# Editing an antibody against a STAS/SEC14 domain protein

The target is a STAS/SEC14 domain-containing protein from Hymenobacteraceae.

Target sequence: MSIIAQNLFYQMQVERERNLIIIEAKGCWNSPEEIPFYLLHLKESLSLVQPGFSVLFDLRQLEEFSHAVRFYRVEAQKLMLSAGICQLVEVHDLSKTMSLLSMAIAEETGIPLNIFDCLQDARAWLSELRQR

Starting antibody Fv, numbered sequentially along each chain: VH: EVQLVQSGAEVKKPGESLKISCKGSGYTFTSNWIGWVRQMPGKGLEWMGIIYRNIGFTRYSPSFQGQVTISADKSISTAYLQWSSLKASDTAMYYCARRERRAARRKEIDYWGQGTLVTVSS VL: QSVLTQPPSVSGAPGQRVTISCTGSSSNIGPSGRVHWYQQLPGTAPKLLIYGNNNRPSGVPDRFSGSKSGTSASLAITGLQSEDEADYYCQSFDNSLIIRVFGGGTKLTVL

The predicted pose of the binder on its target:
């Protein structure tokens, strides 16, 4: 397990043996200046996985996500797709607004998205997927 | 093979309730949504809404909000479309559909049910 | 009516090229919009013909192609055959309504 970044807005880590990137979002993502290295840290994480990897994006601690930073999630998903992602898995604190934004972004990029409301279910599902 | 199998055709009177089903069979891939599409006689296709089955989240097209209920039972891989009080204007073919995305090759695959014809006449 | 506008009908002779247009707005077919095309043969469920503007699923002949420019998309069919006689629908996601939307459909007649 390698920790790529840890700050007030996210923690990003790689589990190489599981070919998995884990991103835990927190705080409020209101402007690009709050997460200036997000895409750089994602690129570092992508260099540590192989095509067919998955991403677990835990949004439960994210309080706010403004339109001003929507571009970062779109560009992040484009990078994941180019690197050969298998699945994007998101964990939500069942906010209808956050789920609607996730749907819209995934429709724009075409990324395969699966949404869960607890981490244990998301990890169990990823373990099942990997064994296929 | 993955298939979406819908319940059979229905003949109903205005004011009656109805619940039709769409059951997935075969190996279920990673897609987390299933949608419903209406096609009125001689008319085009209309998205009614979708459900994200893992969390029960639904999104309706505005003209269908409050007119129908979309639900799911993930234990039996089944989605439902339900009316509490049918109108003659609900006469249509109803399809369920889902899309699988395989990002590694940027492939997308659609699965459609065979359709359920609902006839509402007085 | 439909958020996406298609001509009600088009026709062509066997072997010819036809195009079907799909006109929308910046909220659905704009620069980052992804347009899909469906073929519906009489009495059958729709079949995905083109996805993500210009990609063909397995089993779809290369005489079917899609393109997008501005807020419009186009389906082109070359080498027209009698079995291409069907209804054709474009589909996108509308970012203002947060829903999937279809075009009104185009009936293709092979003369």
């Amino acid at each position: 397990m390698s920790i790529i970044a840890q700050n007030l807005f996210y923690q990003m880590q790689v589990e190489r043996e599981r070919n998995l990137i884990i991103i835990e979002a927190k705080g409020c993502w209101n402007s690009p200046e709050e997460i200036p290295f997000y895409l750089l840290h994602l690129k570092e994480s992508l260099s540590l996985v192989q095509p067919g990897f998955s991403v677990l994006f835990d949004l439960r601690q994210l309080e706010e996500f403004s339109h001003a930073v929507r571009f970062y999630r779109v560009e992040a998903q484009k990078l994941m797709l180019s690197a050969g992602i298998c699945q994007l898995v998101e964990v939500h604190d069942l906010s209808k607004t956050m789920s609607l934004l996730s749907m819209a972004i995934a429709e724009e990029t075409g990324i395969p998205l699966n949404i869960f409301d607890c981490l244990q279910d998301a990890r169990a599902w990823l373990s099942e997927l990997r064994q296929r | 093979e993955v298939q979406l199998v819908q319940s059979g055709a229905e003949v109903k009177k205005p004011g009656e309730s109805l619940k039709i089903s769409c059951k997935g069979s075969g190996y279920t891939f990673t897609s987390n949504w299933i949608g419903w599409v209406r096609q009125m006689p001689g008319k085009g296709l209309e998205w009614m809404g979708i459900i994200y089955r893992n969390i029960g989240f639904t999104r309706y097209s505005p003209s269908f909000q409050g007119q129908v209920t979309i639900s799911a039972d993930k234990s039996i891989s089944t989605a439902y479309l339900q009316w509490s009080s049918l109108k003659a204007s609900d006469t249509a073919m109803y399809y369920c559909a889902r899309r699988e995305r395989r990002a590694a090759r940027r492939k997308e695959i659609d699965y459609w049910g065979q359709g359920t014809l609902v006839t509402v006449s007085s | 009516q439909s958020v996406l506008t298609q001509p009600p009908s088009v026709s062509g002779a066997p072997g010819q090229r036809v195009t079907i247009s799909c006109t929308g707005s910046s909220s659905n077919i704009g620069p980052s919009g992804r347009v899909h095309w469906y073929q519906q043969l009489p009495g059958t469920a729709p079949k995905l013909l083109i996805y993500g503007n210009n990609n063909r699923p397995s089993g779809v002949p290369d005489r079917f192609s899609g393109s997008k420019s501005g807020t419009s998309a186009s389906l082109a069919i070359t080498g027209l055959q009698s079995e291409d006689e069907a209804d054709y629908y474009c589909q996108s996601f509308d970012n203002s309504l947060i829903i999937r939307v279809f075009g009104g459909g185009t009936k293709l007649t092979v003369l």

Every structure and effect on binding described here is a computed prediction, not a measurement.

## 1. Heavy-chain Phe57 to Leu and Ala104 to Leu

Heavy-chain Phe57 rests against target Ser99, Leu100 and Met103, while Ala104 grazes target Ile85. True or false: changing both to leucine would cost some binding.

Result: False; predicted binding improves, and this variant becomes the parent sequence, the base for further edits. Leu57 only brushes the same three residues, but Leu104 reaches target Pro51, Gly52 and Gly84. That added packing may explain the gain, though neither edit is tested alone.

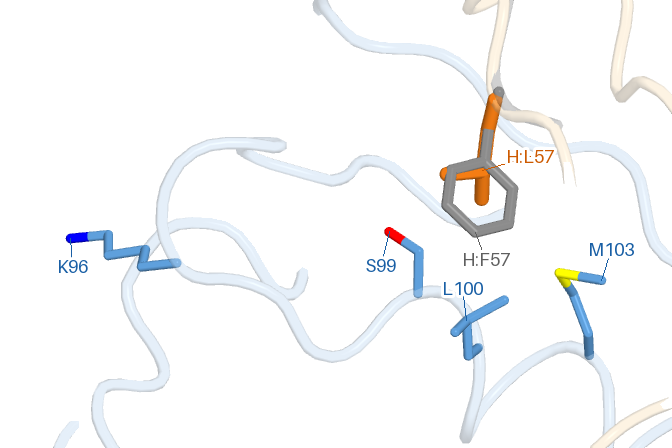
Heavy-chain Phe57 (gray) to Leu (orange), with target Lys96, Ser99, Leu100 and Met103 in blue. Here and below, any dashes link polar atoms that lie close in one sampled model; the text goes by what most predictions agree on, which may be fewer bonds.

## 2. Heavy-chain Tyr52 to Ile and light-chain Asn95 to Ile

Heavy-chain Tyr52 lies against target Met103 and Ile115, and light-chain Asn95 hydrogen-bonds to target Arg70. Would one anticipate weaker binding with isoleucine at both positions?

Result: No, comparable binding is predicted, and the parent sequence stays. Ile52 touches only Ile115, the Arg70 bond disappears, and heavy-chain Leu104 leaves target Pro51. The lost contacts appear dispensable here.

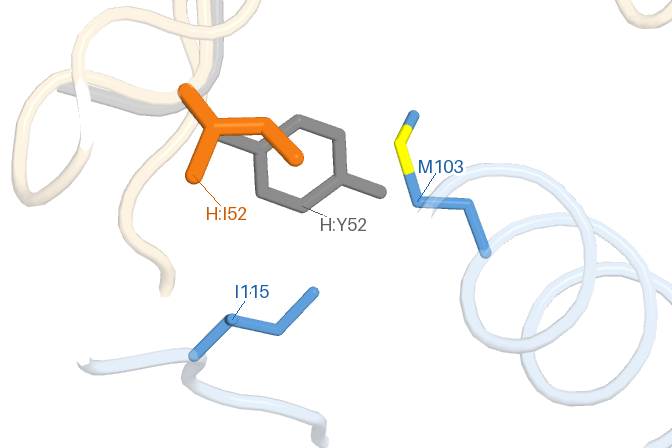
Heavy-chain Tyr52 to Ile, beside target Met103 and Ile115.

## 3. Heavy-chain Ile55 to Leu and light-chain Phe93 to Tyr

Heavy-chain Ile55 nestles among target Leu94, Ile115, Phe116 and Asp117, while light-chain Phe93 meets target Ala104 and Glu107. Do these edits impair binding?

Result: Yes, modelled binding is impaired. Both new side chains keep the same neighbors, so the contacts do not explain the loss.

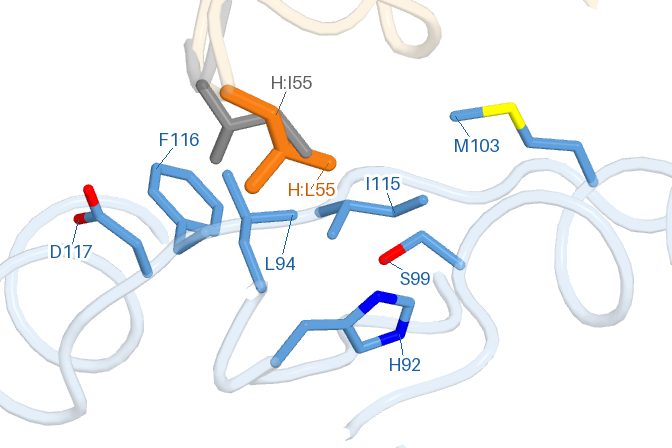
Heavy-chain Ile55 to Leu, with target residues including Leu94, Ile115, Phe116 and Asp117.

## 4. Heavy-chain Tyr27 to Glu and light-chain Asn95 to Asp

Heavy-chain Tyr27 has no stable target contact in the parent sequence, and light-chain Asn95 bonds to target Arg70. Might two acidic replacements make a weaker binder?

Result: Yes, a weaker binder is predicted. Neither acid holds a target contact, although heavy-chain Thr28 gains a hydrogen bond to target Arg132. Placing aspartate near Arg70 does not guarantee a salt bridge. Since variant 2 tolerates losing the Arg70 bond, the added charge or missing tyrosine may be responsible.

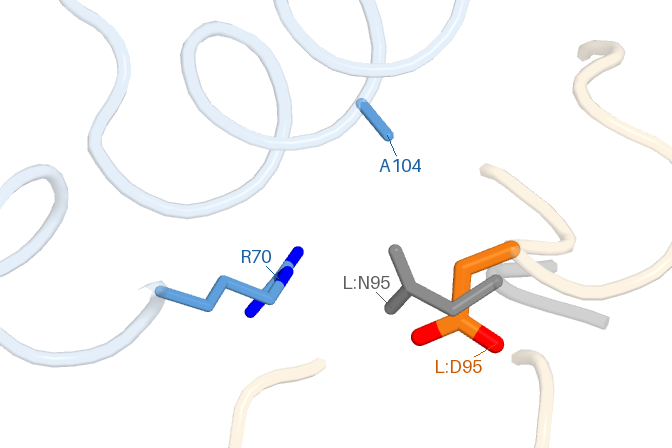
Light-chain Asn95 to Asp, with target Arg70 and Ala104.

## 5. Heavy-chain Leu57 to Phe and Arg106 to Gly

Heavy-chain Leu57 skims target Ser99, Leu100 and Met103, and Arg106 lightly touches target Leu81 and Ser82. True or false: restoring Phe57 while introducing Gly106 would cost binding.

Result: True; predicted binding falls sharply, and the antibody cannot be placed reliably. The starting design accommodates Phe57, so suspicion falls on glycine, which could loosen the third heavy-chain binding loop, CDR-H3.

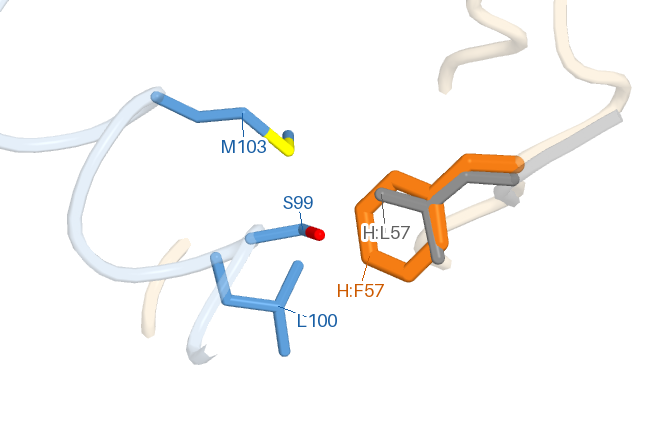
Heavy-chain Leu57 to Phe, laid onto the parent pose beside target Ser99, Leu100 and Met103.

## 6. Heavy-chain Tyr52 to His and light-chain Arg100 to Thr

Heavy-chain Tyr52 contacts target Met103 and Ile115, while light-chain Arg100 forms a salt bridge with target Glu107. Would one expect this variant to bind less well?

Result: Yes, much weaker binding is expected. No dependable pose emerges. Threonine is short and uncharged, so it may leave Glu107 without a partner, but His52 could also contribute.

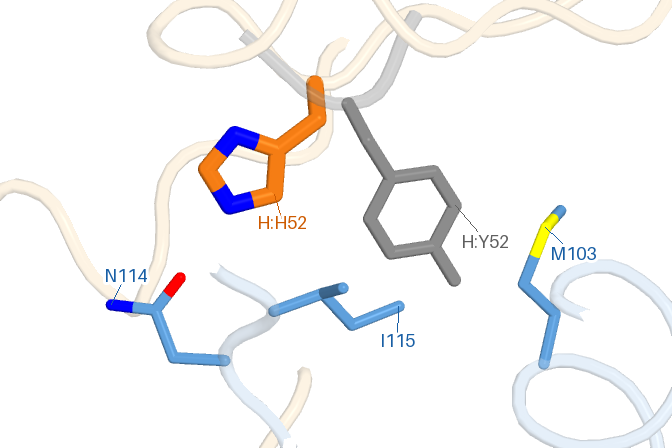
Heavy-chain Tyr52 to His, laid onto the parent pose beside target Met103, Asn114 and Ile115.

## 7. Heavy-chain Glu108 to Asp

Heavy-chain Glu108 just reaches target Gly110. Does shortening it by one carbon impair binding?

Result: Yes, predicted binding is severely impaired. Asp108 sits close to target Glu107, suggesting repulsion between the acids. Heavy-chain Arg101 loses target Gly110, and heavy-chain Leu104 loses target Pro51 and Gly84. A new salt bridge from heavy-chain Arg99 to Glu107 and hydrogen bonds from light-chain Arg34 to the target backbone apparently cannot compensate.

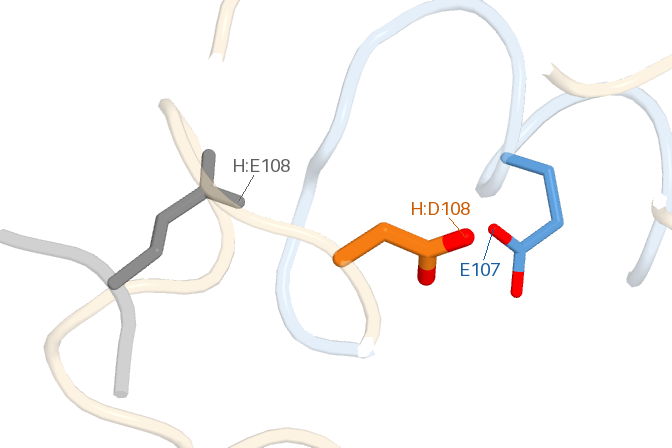
Heavy-chain Glu108 to Asp near target Glu107, with the parent laid onto the new pose.

## 8. Heavy-chain Ala103 to Tyr

Heavy-chain Ala103 sits against target Ile85 and Pro112. Might a bulky tyrosine here weaken the binder?

Result: Not weaker, just about equivalent in the prediction, and the edit is not kept. Tyr103 meets target Gly52 and Cys86 instead. Nearby, heavy-chain Arg101 gains target Leu81 but loses Gly110 and its salt bridge to Glu107. Gains and losses seem to cancel.

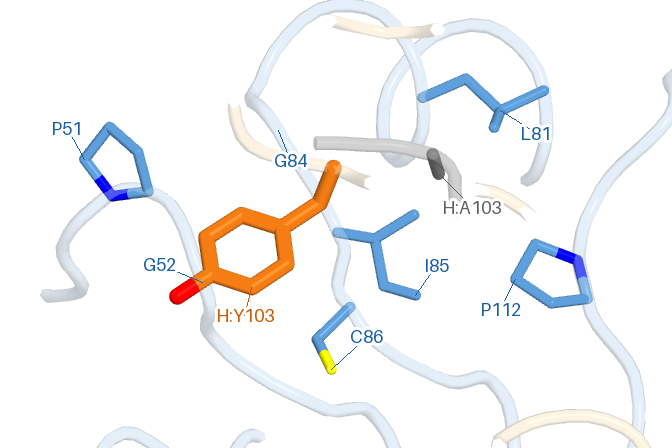
Heavy-chain Ala103 to Tyr, with target residues including Gly52, Ile85, Cys86 and Pro112.

## 9. Heavy-chain Ile109 to Glu and light-chain Arg100 to Tyr

Heavy-chain Ile109 makes no consistent target contact, while light-chain Arg100 pairs with target Glu107. True or false: these edits would cost binding.

Result: False; computed binding is retained, and the parent sequence stays. Glu109 finds no steady partner, while Tyr100 lies against Glu107 and hydrogen-bonds to it. A long, neutral donor can apparently stand in for the salt bridge, which Thr100 in variant 6 may be too short to do.

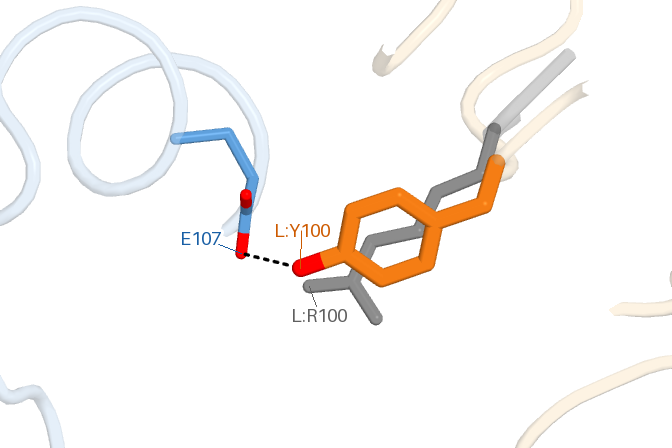
Light-chain Arg100 to Tyr, beside target Glu107.

## 10. Heavy-chain Leu104 to Tyr and light-chain Arg34 to Gln

Heavy-chain Leu104 covers target Pro51, Gly52 and Gly84, and light-chain Arg34 runs along target Glu108, Thr109 and Gly110. Would one anticipate weaker binding after replacing both?

Result: Yes, far weaker binding is predicted. Tyr104 touches target Gly52 and Cys86 and makes a backbone hydrogen bond with Ile85, which heavy-chain Ala103 no longer contacts. Gln34 bonds to the backbone of target Glu108. The new bonds probably fail to repay the lost packing, and either edit could be responsible.

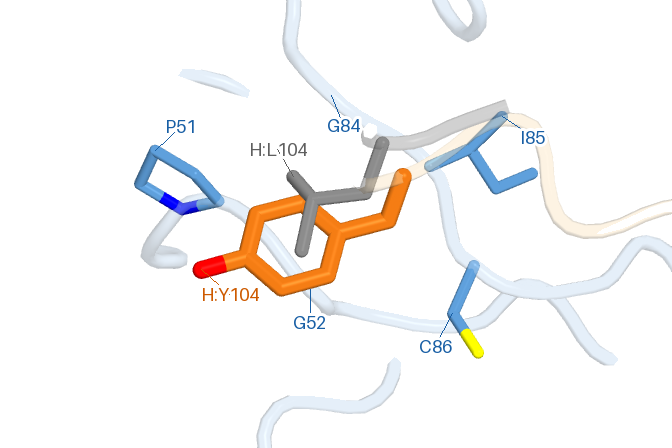
Heavy-chain Leu104 to Tyr, with target Pro51, Gly52, Gly84, Ile85 and Cys86.

## 11. Heavy-chain Asn54 to His and light-chain Arg34 to Ile

Heavy-chain Asn54 hydrogen-bonds to target Asn114 and the Ile115 backbone, and touches Phe116. Light-chain Arg34 lines target residues 108 to 110. Do these replacements impair binding?

Result: Yes, modelled binding is badly impaired, leaving no trustworthy pose to inspect. A second large loss involving Arg34 suggests that its reach or charge matters, although His54 may also fit poorly.

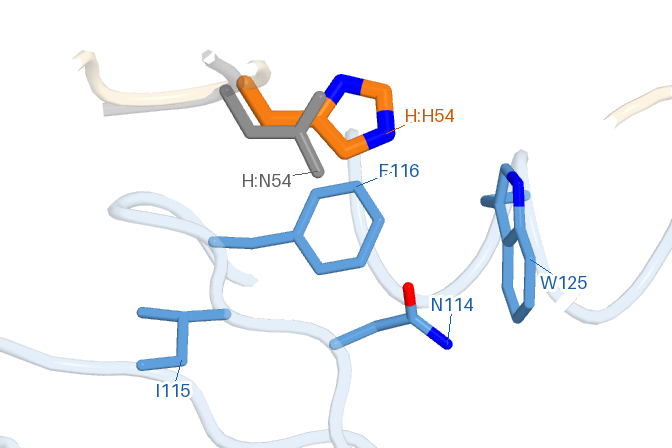
Heavy-chain Asn54 to His, with target Asn114, Ile115, Phe116 and Trp125.

## 12. Heavy-chain Thr30 to Gln

Heavy-chain Thr30 makes glancing contact with target Gln87 and Trp125. Could the longer glutamine make this a weaker binder?

Result: Not weaker; predicted binding is about the same, so Thr30 stays. Gln30 hydrogen-bonds to Gln87, perhaps gaining little because both side chains could otherwise bond to water.

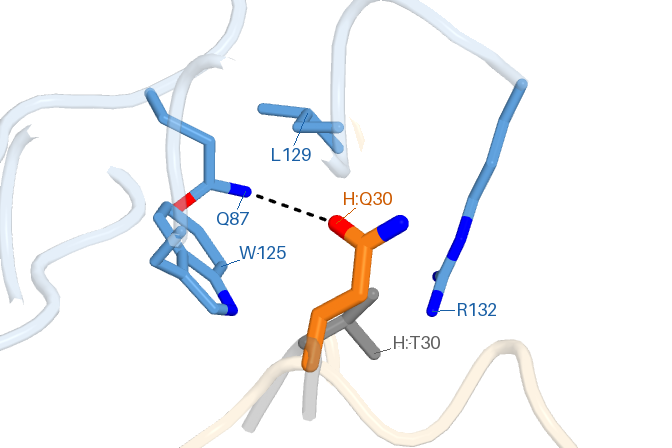
Heavy-chain Thr30 to Gln, with target Gln87, Trp125, Leu129 and Arg132.

## 13. Heavy-chain Tyr52 to Trp and Arg106 to Ser

Heavy-chain Tyr52 leans on target Met103 and Ile115, while Arg106 grazes target Leu81 and Ser82. True or false: enlarging the first and shrinking the second would cost binding.

Result: True, predicted binding drops. Trp52 adds target Leu113, but Ser106 holds no contact, and heavy-chain Arg101 and Ala103 lose target Gly110 and Ile85, respectively. As in variant 5, removing Arg106 may unsettle CDR-H3, though the larger ring could also interfere.

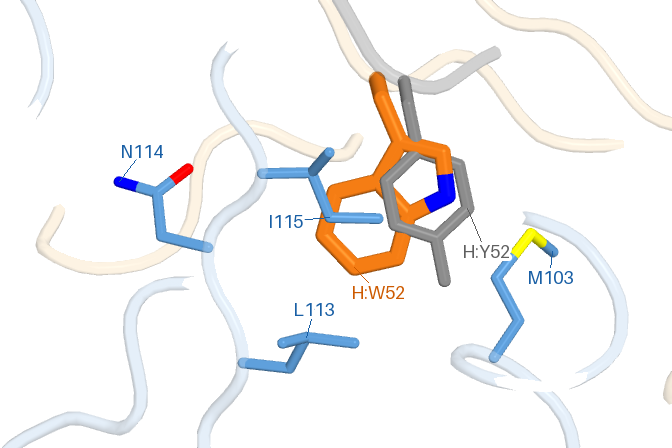
Heavy-chain Tyr52 to Trp, with target Met103, Leu113, Asn114 and Ile115.

## 14. Heavy-chain Tyr52 to Asn

This edit swaps the ring lying against target Met103 and Ile115 for a small amide. Would one anticipate weaker binding?

Result: No, better binding is predicted, and this becomes the parent sequence. Asn52 scarcely reaches Ile115, but heavy-chain Trp33 now meets Met103 and hydrogen-bonds to the backbone of target Leu113. Target Asn114 gains a backbone hydrogen bond from heavy-chain Asn32 and loses its bond to heavy-chain Asn54. The smaller residue probably lets its neighbors settle closer. Size may not be everything, since Ile52 brings no gain in the paired edit of variant 2.

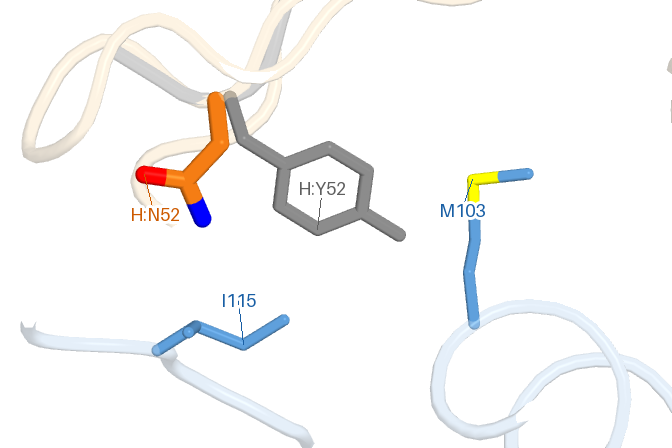
Heavy-chain Tyr52 to Asn, beside target Met103 and Ile115.

## 15. Light-chain Arg34 to Pro and Asn53 to Asp

Light-chain Arg34 spans target Glu108, Thr109 and Gly110, whereas Asn53 has no lasting target contact. Do these edits impair binding?

Result: Yes, computed binding is impaired. Pro34 reaches only target Glu108, and Asp53 stays unengaged. Reduced coverage and a more negative light chain facing an acidic patch are both plausible causes.

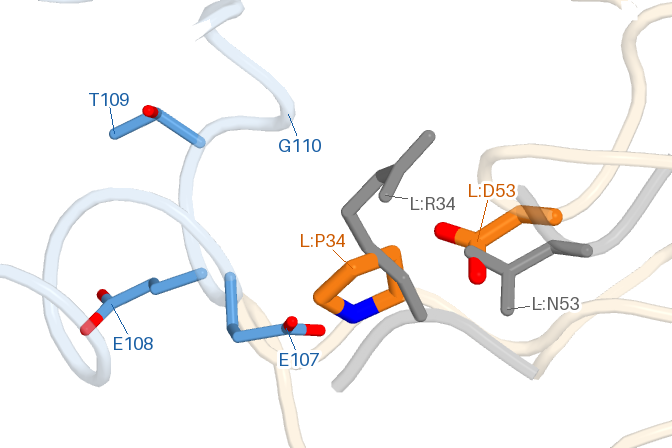
Light-chain Arg34 to Pro and Asn53 to Asp, with target Glu107, Glu108, Thr109 and Gly110.

## 16. Heavy-chain Asn54 to Met and Arg102 to Asn

Heavy-chain Asn54 now bonds to the backbone of target Ile115 and touches Phe116, while Arg102 has no regular target partner. Might this pair of edits weaken the binder?

Result: It is predicted to be stronger, in fact, and becomes the parent sequence. Met54 gives up the hydrogen bond but keeps Phe116, and Asn102 makes no steady contact. Heavy-chain Asn32 gains packing against target Asn114, while heavy-chain Leu57 loses target Leu100. Flexible, nonpolar methionine plausibly suits the Phe116 ring, but the two edits' contributions cannot be separated.

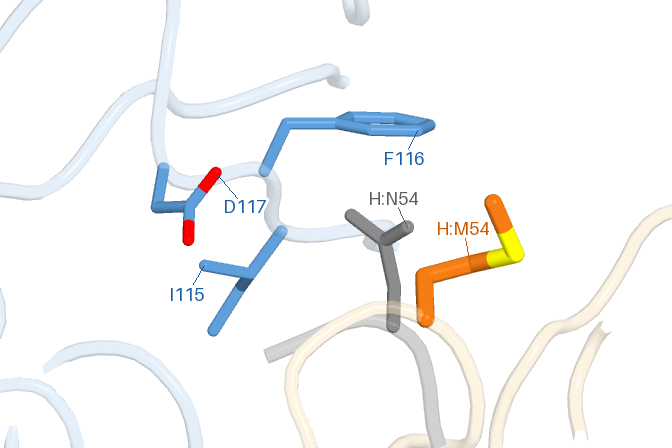
Heavy-chain Asn54 to Met, with target Ile115, Phe116 and Asp117.

## 17. Heavy-chain Glu108 to Asp in the updated parent sequence

Heavy-chain Glu108 still only brushes target Gly110. True or false: aspartate would cost binding in this background.

Result: True, the predicted loss is large. Asp108 again approaches target Glu107, and heavy-chain Arg101 and Leu104 lose target Gly110 and Pro51, respectively. Light-chain Ser32 also loses its hydrogen bond to target Glu108. The arginine contacts gained in variant 7 reappear, suggesting the same unfavorable rearrangement around two like charges.

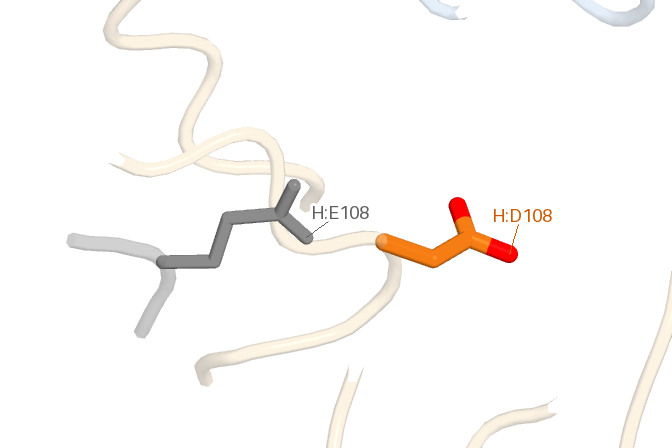
Heavy-chain Glu108 to Asp, with the parent laid onto the new pose and no target residue close enough to be drawn.

## What this target wants from a binder

Variant 16 is the best design overall, predicted to bind far better than the start and with a confidently modelled interface. It carries five heavy-chain edits: Tyr52 to Asn, Asn54 to Met, Phe57 to Leu, Arg102 to Asn and Ala104 to Leu.

Final sequence: VH: EVQLVQSGAEVKKPGESLKISCKGSGYTFTSNWIGWVRQMPGKGLEWMGIINRMIGLTRYSPSFQGQVTISADKSISTAYLQWSSLKASDTAMYYCARRERNALRRKEIDYWGQGTLVTVSS VL: QSVLTQPPSVSGAPGQRVTISCTGSSSNIGPSGRVHWYQQLPGTAPKLLIYGNNNRPSGVPDRFSGSKSGTSASLAITGLQSEDEADYYCQSFDNSLIIRVFGGGTKLTVL

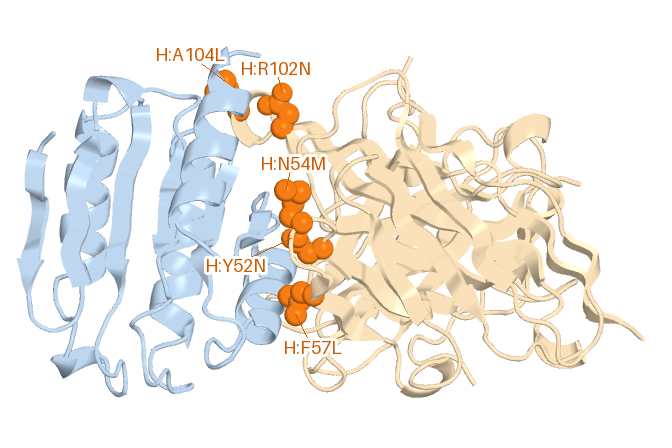
The final complex, with the target pale blue, the antibody pale orange and side chains that differ from the start as orange spheres.

The predictions favor nonpolar coverage of two target patches. Heavy-chain Trp33, Met54 and Ile55 cover the one formed by Leu94, Met103, Ile115 and Phe116, with a small asparagine at heavy-chain 52 apparently leaving room and heavy-chain Asn32 bonding to target Asn114. Heavy-chain Ala103 and Leu104 cover the other, at Pro51, Gly84 and Ile85.

Around the target's acidic Glu107 and Glu108 and the following loop, the predictions favor hydrogen-bond donors and long, positive side chains: light-chain Ser32, Arg34 and Arg100, and heavy-chain Arg101. Light-chain Phe93 adds aromatic packing, and tyrosine appears acceptable at light-chain 100.

The clearest thing to avoid is aspartate at heavy-chain 108. The predictions also disfavor every variant that replaces light-chain Arg34 or heavy-chain Arg106, along with the conservative swaps of variant 3 and the acids of variant 4, though all that evidence comes from paired edits. An extra hydrogen bond is not enough to favor an edit, especially when neighboring residues lose their packing.